A phenylalanine on a loop of the target, a response regulator from Fusobacteriota, is the most distinctive residue of this binding site: all three CDR loops of the starting nanobody touch it.

The target sequence, possibly one domain of the protein: MKKILVIDDEPTIRLLLREAITEWGYDFLEAARAQKGIDIISSEKVDLVLLDIQLPQMNGLDAIQKIREINQDVPVFMLTAFHNLKDVVSMLDVTIQDFIAKPFDIDELYEKIKKELGD

The starting nanobody: QLQLQESGPGLVKPSETLSLTCTVSGGSVSAGGYAWSWIRQPPGKGLEWIGHILGTKQPLYNPSLKNRVTISVDTSKNQFSLKLSSVTAADTAVYYCAREAHVKEVYDSRGQGTLVTVSS

Structure prediction before any mutation:
């Protein structure tokens, strides 16, 4: 069963995504902080990462760079409520697969995830 | 009614640190759901996002400026600040503080701007 990791410090977002991801038939992994998410990626097979940009301690811009140091291939969708950050991420020369605006539509997110995972 | 006002020196010598403060009135820098931003416009160029800070989260900075920029908040004075170190003539610009809302790249409030010139 494919595993989706959610890195987001907001408990309400993680609860929403846990219910949705589990209902879609995927395994759910979570981290409230970027470093824990990076540790999970290092120790487990993760098939897709949902990464929030606004995080405490280590922000998502620093996090995506660290993720790519340890895993060039795992699909990453960035989450943000601030659209201008799409342009900022493009300046980092890192591979990301999509940007998801907050608030997001659960059905649209599901379609994007299925497409990325080949389901 | 939310108002934002930039303050700080208008002239900075090369290699020194540019330091600006934004004073917020009619609202709180601690209000949830908003990011507090610094942007600038060099002469003859478009607006450039410098960075923002959101609540207790880590500041986000333009990658081209990351190693030189610090944005901080002083909740007791209802202010947020910009420091840009090791300035050159390329840092001459009109600097604005702004509030970002959740909706697209809309700054829903912005200061009048302050010109900072980097010159010997």
């Amino acid at each position: 069963m494919k595993k989706i990791l959610v890195i987001d410090d907001e408990p309400t977002i993680r609860l929403l995504l846990r219910e949705a991801i589990t209902e879609w038939g995927y395994d759910f992994l979570e981290a409230a902080r970027a470093q824990k998410g990076i540790d999970i990626i290092s120790s487990e097979k993760v098939d897709l990462v949902l990464l929030d940009i606004q995080l405490p301690q280590m922000n998502g811009l620093d996090a995506i760079q660290k993720i790519r140091e340890i895993n060039q291939d795992v699909p990453v969708f960035m989450l943000t409520a601030f659209h201008n950050l799409k342009d900022v991420v493009s300046m980092l020369d890192v591979t990301i697969q999509d940007f998801i605006a907050k608030p997001f539509d659960i059905d649209e997110l599901y379609e994007k995830i299925k497409k990325e995972l080949g389901d | 009614q939310l108002q934002l006002q930039e303050s700080g020196p208008g002239l900075v010598k090369p290699s020194e640190t540019l330091s600006l403060t934004c004073t917020v009135s009619g609202g709180s820098v601690s209000a949830g759901g908003y990011a507090w931003s610094w942007i600038r416009q060099p002469p003859g160029k478009g607006l450039e996002w410098i960075g923002h800070i959101l609540g207790t989260k880590q500041p986000l900075y333009n990658p081209s400026l990351k190693n030189r920029v610090t944005i901080s908040v002083d909740t007791s004075k209802n202010q947020f600040s910009l420091k840009l170190s090791s300035v050159t003539a390329a840092d001459t610009a009109v600097y604005y503080c702004a509030r970002e809302a959740h909706v697209k790249e809309v700054y829903d409030s912005r200061g009048q701007g302050t010109l900072v010139t980097v010159s010997s």

All structures and binding outcomes here are computational predictions, and none has been measured. Residues are numbered sequentially along each chain rather than by an antibody scheme.

The phenylalanine, target F82, is surrounded by binder A35, H52, L54, E100 and H102. CDR2 also runs along the target loop from I53 to N59, and its K57 forms salt bridges with target D9 and E10. Binder framework residues W49, N62 and P63 cover a hydrophobic patch of target L85, V88, M91 and L92. Each mutant is made from and compared with the running best, initially this nanobody.

## L60Y

Binder L60, in CDR2, lies against target I53, Q54, N59, L61 and L85. With tyrosine in its place, the mutant ranks worse and is set aside. No reliable complex is predicted, plausibly because the ring is too large for the space the leucine fills.

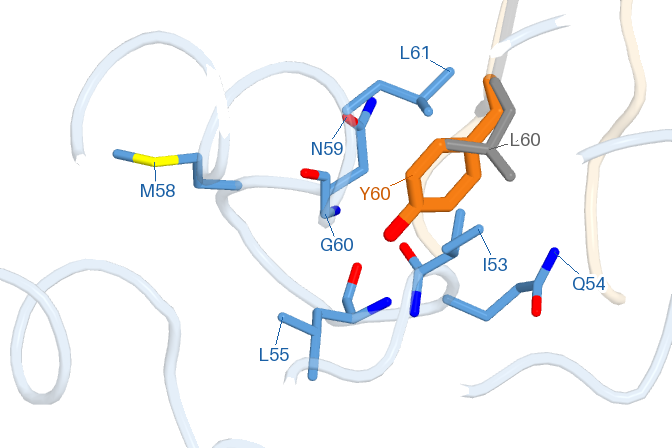
L60Y is overlaid on the earlier pose near target I53, N59 and L61, with the old side chain gray, the new one orange and target residues blue. The close-ups each come from a single predicted structure, whose polar contacts are dashed; some don't hold up in repeat predictions, and the text doesn't count them.

## Y34G/E100Y

Binder Y34 in CDR1 only grazes target F82, while E100 in CDR3 rests on that ring and hydrogen-bonds to target N84. Predicted binding is weaker with both replaced, so neither replacement is kept. The binding geometry is uncertain, and this mutant cannot separate the two effects.

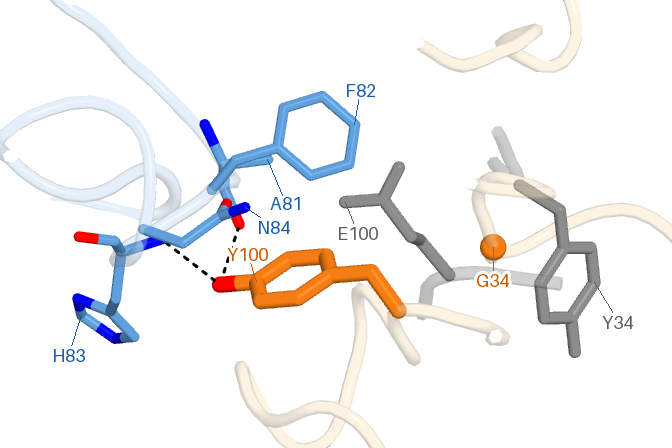
Y34G/E100Y is shown with target A81, F82, H83 and N84.

## E105R

This replacement reverses the charge of binder E105, a CDR3 residue touching target H83. Predicted affinity falls, and the starting design remains the running best. The mutant has no dependable placement on the target, so contacts cannot show whether charge or length is responsible.

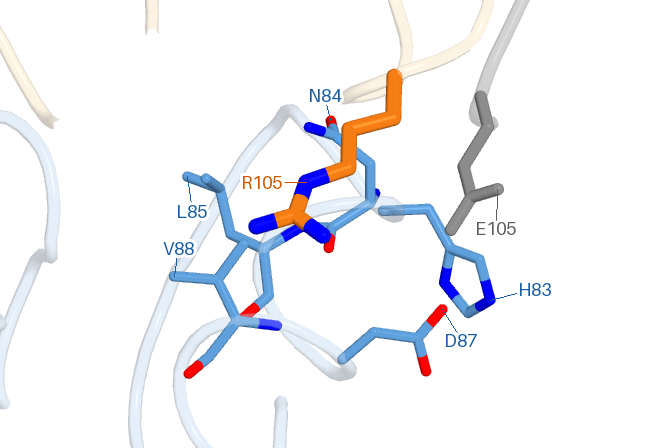
E105R is overlaid on the earlier pose beside target H83, N84 and D87.

## V103G

Binder V103, in CDR3, makes only marginal contact with target A81, and glycine removes its side chain. The mutant ranks far better and becomes the running best. The backbone of G103 now hydrogen-bonds to target H83. Glycine allows backbone angles that a branched valine resists, which probably lets the loop settle against the target at little cost in packing.

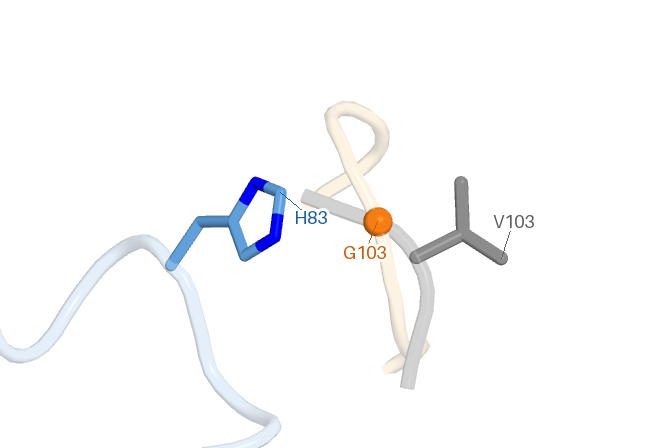
V103G is shown beside target H83.

## A35V

Valine adds two methyl groups to binder A35, which sits against target F82 from CDR1. The result is expected to be a much weaker binder, and alanine stays. No trustworthy pose emerges; the likely reason is that the gap beside the ring has no room for a branch.

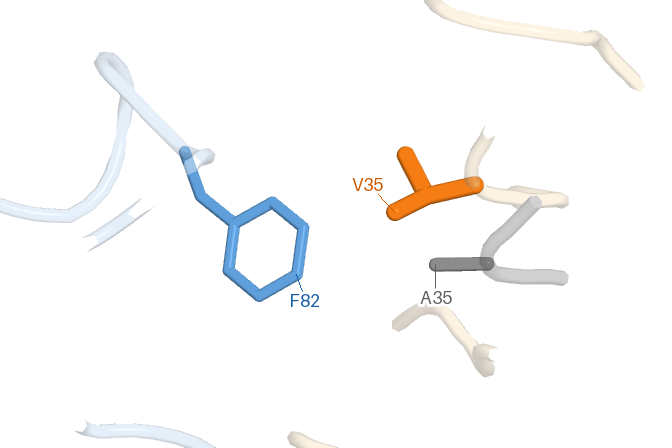
A35V is shown next to target F82.

## A35G/H52M

Here binder A35 loses the methyl group that meets target F82, and methionine replaces CDR2 residue H52, which contacts target F82 and L85. Predicted affinity falls sharply, and the pair is dropped. The complex is too uncertain to interpret. Either replacement could loosen the enclosure around the phenylalanine, but neither is tested alone.

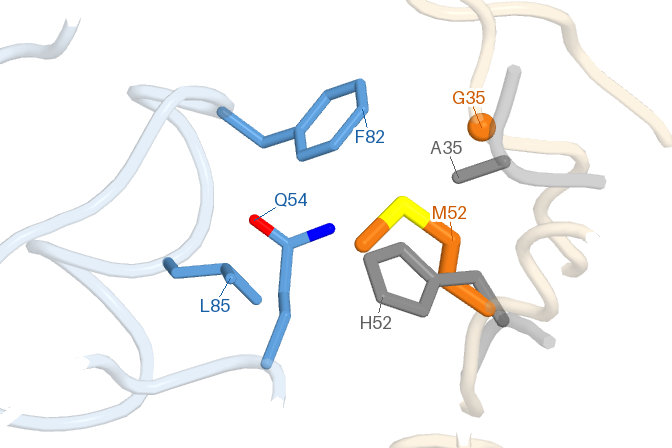
A35G/H52M is shown with target Q54, F82 and L85.

## Q58A

In the running best, binder Q58 of CDR2 shares a backbone-to-backbone hydrogen bond with target L55 and touches target Q57 and N59. Shortening it to alanine makes predicted binding much stronger, and Q58A is carried forward with V103G. A58 keeps those contacts and also meets target M58. The hydrogen bond needs no side chain, and a small residue may let the two loops fit together more closely.

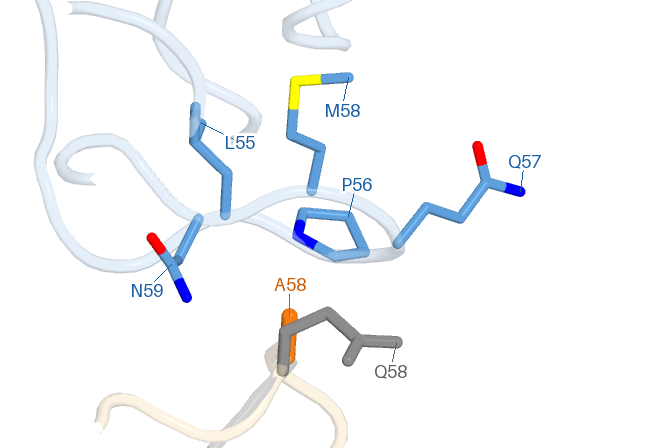
Q58A is shown along the target loop from L55 to N59.

## L60I

Isoleucine moves the branch point of binder L60, which now contacts target I53, N59, L61 and L85. The mutant ranks about the same, so the running best keeps leucine. I60 reaches the same target residues, suggesting that this hydrophobic spot accepts either shape.

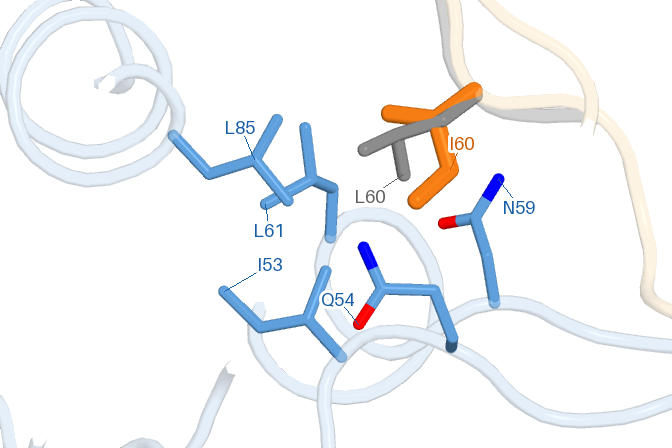
L60I is shown among target I53, N59, L61 and L85.

## E100Y

Binder E100, which leans on target F82, now becomes tyrosine with no accompanying replacement. Predicted binding is much weaker, and glutamate is retained. Y100 touches target F82 and N84 and hydrogen-bonds to the N84 backbone, while binder G103 gains a backbone bond to target A81. However, binder H52 loses contact with target F82, and binder V106 with target N84. The bulky ring may disturb packing that is worth more than the contacts it adds.

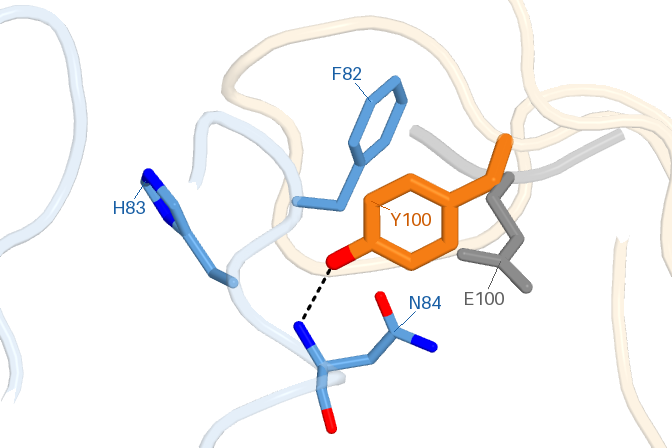
E100Y is shown with target F82, H83 and N84.

## L60Y with Q58A/V103G

Tyrosine again replaces binder L60 against target I53, N59, L61 and L85, this time with A58 and G103 present. The mutant ranks far worse and is discarded. Its position on the target is again unresolved, consistent with a space too tight for an aromatic ring in either background.

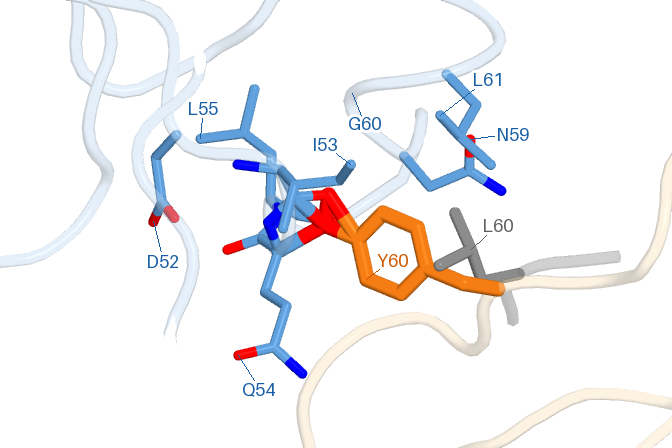
L60Y is shown near target I53, Q54, N59 and L61.

## E100Q

Glutamine preserves the size of binder E100, beside target F82, but removes its charge. Predicted affinity falls, leaving the running best unchanged. Q100 still touches the ring, and binder E105 gains packing and a hydrogen bond with target H83. Meanwhile binder N62 and P63 lose target M91, and binder V106 loses target N84. Glutamate may help set the nanobody's overall orientation, although no salt bridge explains the preference.

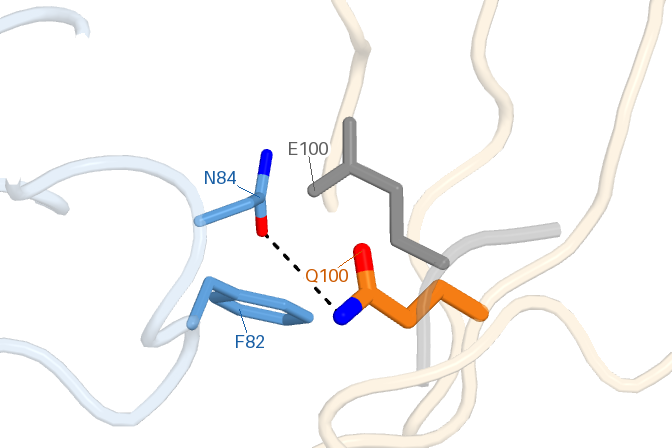
E100Q is shown with target F82 and N84.

## K57E/V106T

Binder K57 in CDR2 forms a salt bridge with target D9, lies along target Q54 and L55, and hydrogen-bonds to the Q54 backbone; binder V106 in CDR3 touches target N84. The double mutant is expected to be a far weaker binder and is not kept. E57 still meets target Q54 and L55, now bonding to the L55 backbone, but brings a negative charge close to D9. T106 has no stable contact, and binder P63 loses target M91, though binder G103 gains a backbone bond to target A81. Charge repulsion is a plausible cause, but its share cannot be separated from that of V106T.

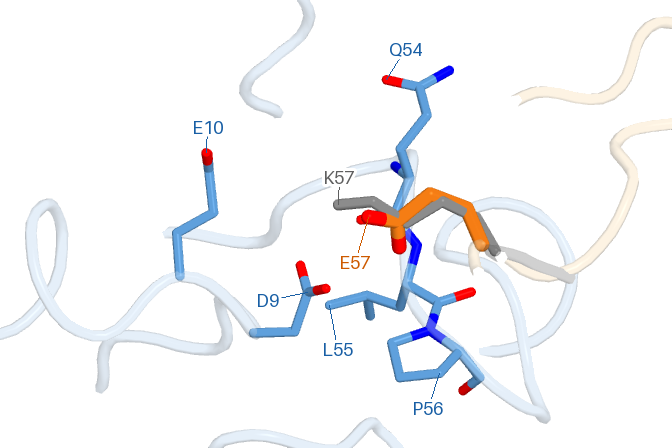
K57E is shown with target D9, E10, Q54 and L55.

## P59S

Binder P59, in CDR2, hydrogen-bonds through its backbone to target N59. With serine there, predicted binding is much weaker, so proline stays. The bond survives and binder G103 gains one to the backbone of target A81, so the contacts do not explain the loss. Proline's rigidity may hold CDR2 in a shape suited to binding.

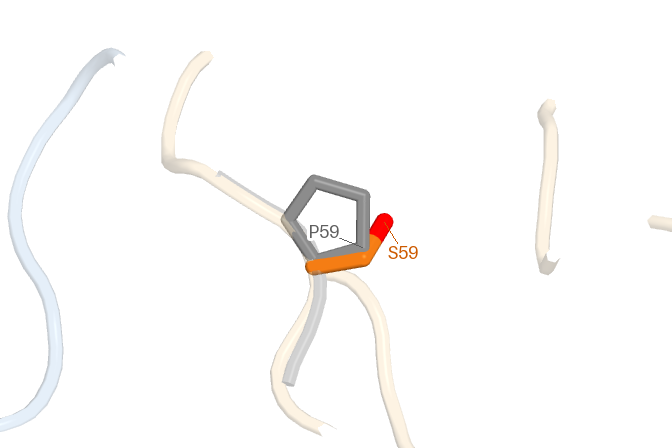
P59S is shown with no target residue close enough to be drawn.

## L60E

Glutamate introduces a charge at binder L60, amid target I53, N59, L61 and L85. Predicted affinity falls steeply, and the replacement is dropped. The prediction settles on no clear complex. Burying a carboxylate among mostly hydrophobic side chains would probably cost it its surrounding water with little in return.

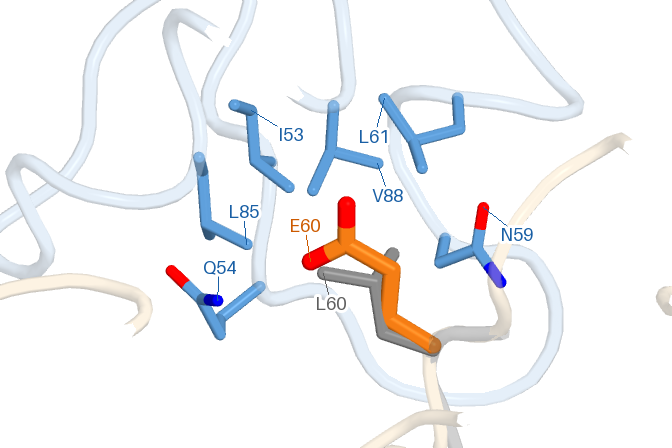
L60E is overlaid on the earlier pose among target I53, N59, L61 and L85.

## L60V/H102E

Valine shortens binder L60, which contacts target I53, N59, L61 and L85, and glutamate replaces CDR3 residue H102, which lies against target A81 and F82. The mutant ranks better, and both replacements join the running best. V60 loses only target L85, and E102 keeps both of the histidine's neighbours. Binder G103 gains a backbone-to-backbone bond with target A81, and binder E105 touches target H83; binder K57 loses its bond to target Q54, and binder V106 leaves target N84. CDR3 may be better seated, but neither replacement can be credited alone, and the same G103 bond appears in mutants that rank far worse.

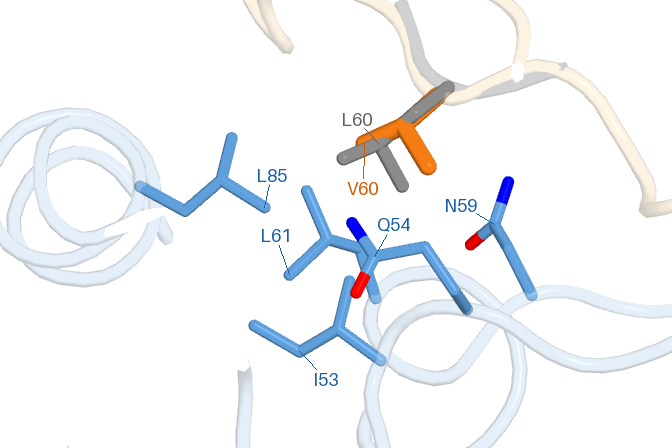
L60V is shown with target I53, N59, L61 and L85.

## A101L/E105R

Both replacements enlarge CDR3 residues: binder A101 just brushes target F82, and binder E105 rests on target H83. Predicted binding is far weaker, and neither is retained. No credible arrangement of the complex results. E105R alone ranks worse in the starting design, so it probably contributes here, while the effect of A101L is unknown.

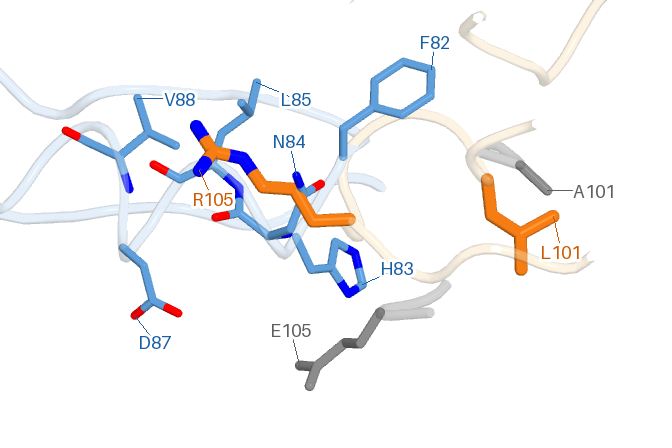
A101L/E105R is overlaid on the earlier pose near target F82, H83 and N84.

## A58W

Tryptophan replaces binder A58, which bonds to the backbone of target L55 and sits against target Q57, M58 and N59. The mutant ranks far worse, and alanine remains. Its contacts cannot be assigned reliably, but alanine now outranks both glutamine and tryptophan, which suggests there is little room along this loop.

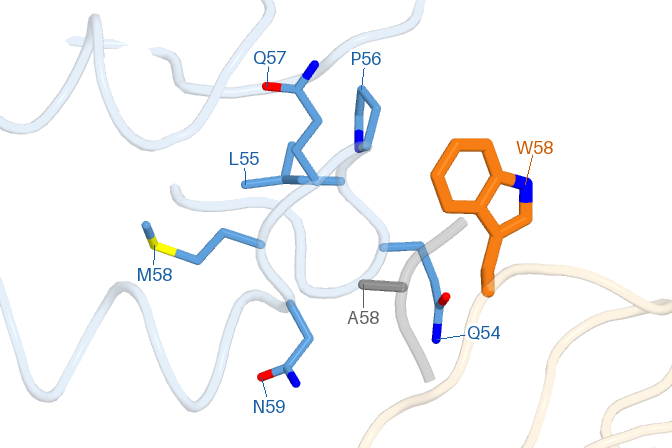
A58W is shown along the target loop from Q54 to N59.

## A35I

Isoleucine puts a larger, branched side chain at binder A35, facing target F82. Predicted affinity falls a long way, and the running best stands. As with valine, the bound pose is poorly defined, supporting the inference that extra bulk crowds the phenylalanine.

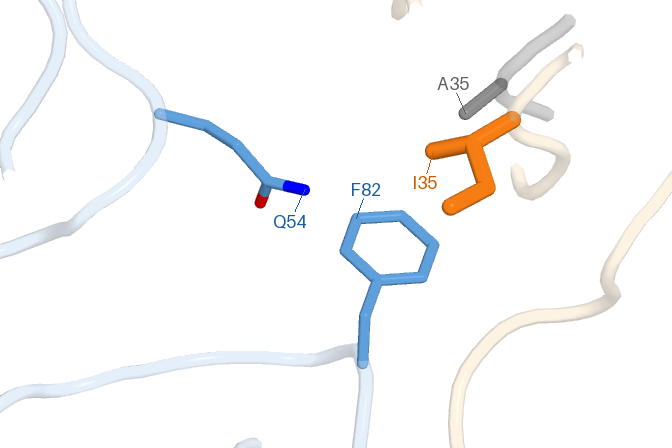
A35I is shown with target Q54 and F82.

## E102W

Binder E102, against target A81 and F82, becomes tryptophan. This mutant is expected to be a weaker binder and is set aside. W102 keeps both contacts and reaches target P103, and binder K57 regains its bond to the backbone of target Q54. These gains do not account for the outcome; the position may simply suit a smaller, polar residue.

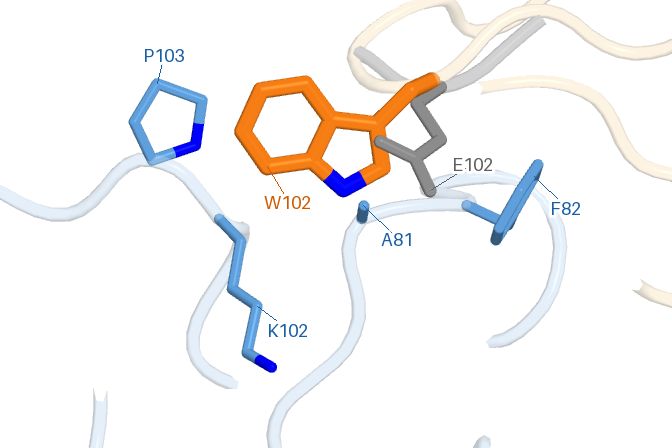
E102W is shown with target A81, F82, K102 and P103.

## The best design and what the target favors

The best design overall carries Q58A/L60V/H102E/V103G. It ranks far better than the start, and its interface is predicted with confidence.

Its sequence: QLQLQESGPGLVKPSETLSLTCTVSGGSVSAGGYAWSWIRQPPGKGLEWIGHILGTKAPVYNPSLKNRVTISVDTSKNQFSLKLSSVTAADTAVYYCAREAEGKEVYDSRGQGTLVTVSS

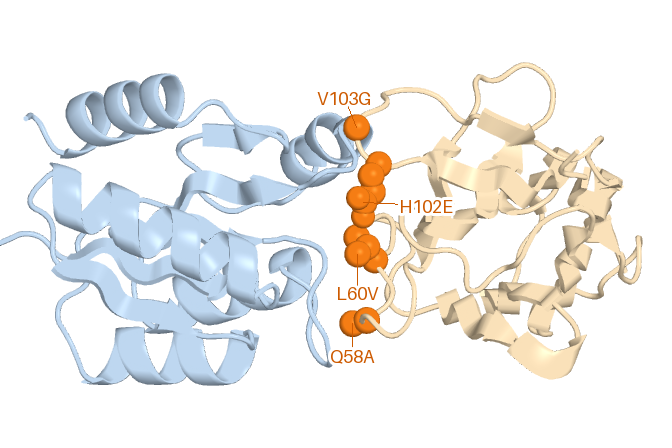
The whole final complex is shown with the target pale blue, the binder pale orange and the side chains that differ from the start as orange spheres.

The predictions favor a close, uncrowded enclosure of target F82 by binder A35, H52, L54, E100 and E102. Position 35 does best as alanine, with larger branched residues strongly disfavored. Glutamate outranks glutamine and tyrosine at 100, tryptophan at 102, and arginine at 105, beside target H83. Glycine is favored at binder position 103, where the backbone can hydrogen-bond to the target.

Along the target loop from I53 to N59, the predictions favor a small residue at binder position 58 and proline at 59, both bonding through their backbones. Position 60 calls for a modest aliphatic side chain: leucine and isoleucine are comparable, and valine serves in combination with H102E. The best design also keeps binder K57 paired with target D9, and binder W49, N62 and P63 over the hydrophobic patch, though these framework positions are not varied.

The replacements to avoid are those that add bulk at binder positions 35, 58 or 100, a ring or an acidic group at 60, and probably a negative charge facing target D9. In this series the largest gains in predicted affinity come from trimming side chains where the binder's backbone meets the target, and added contacts alone do not ensure a better rank.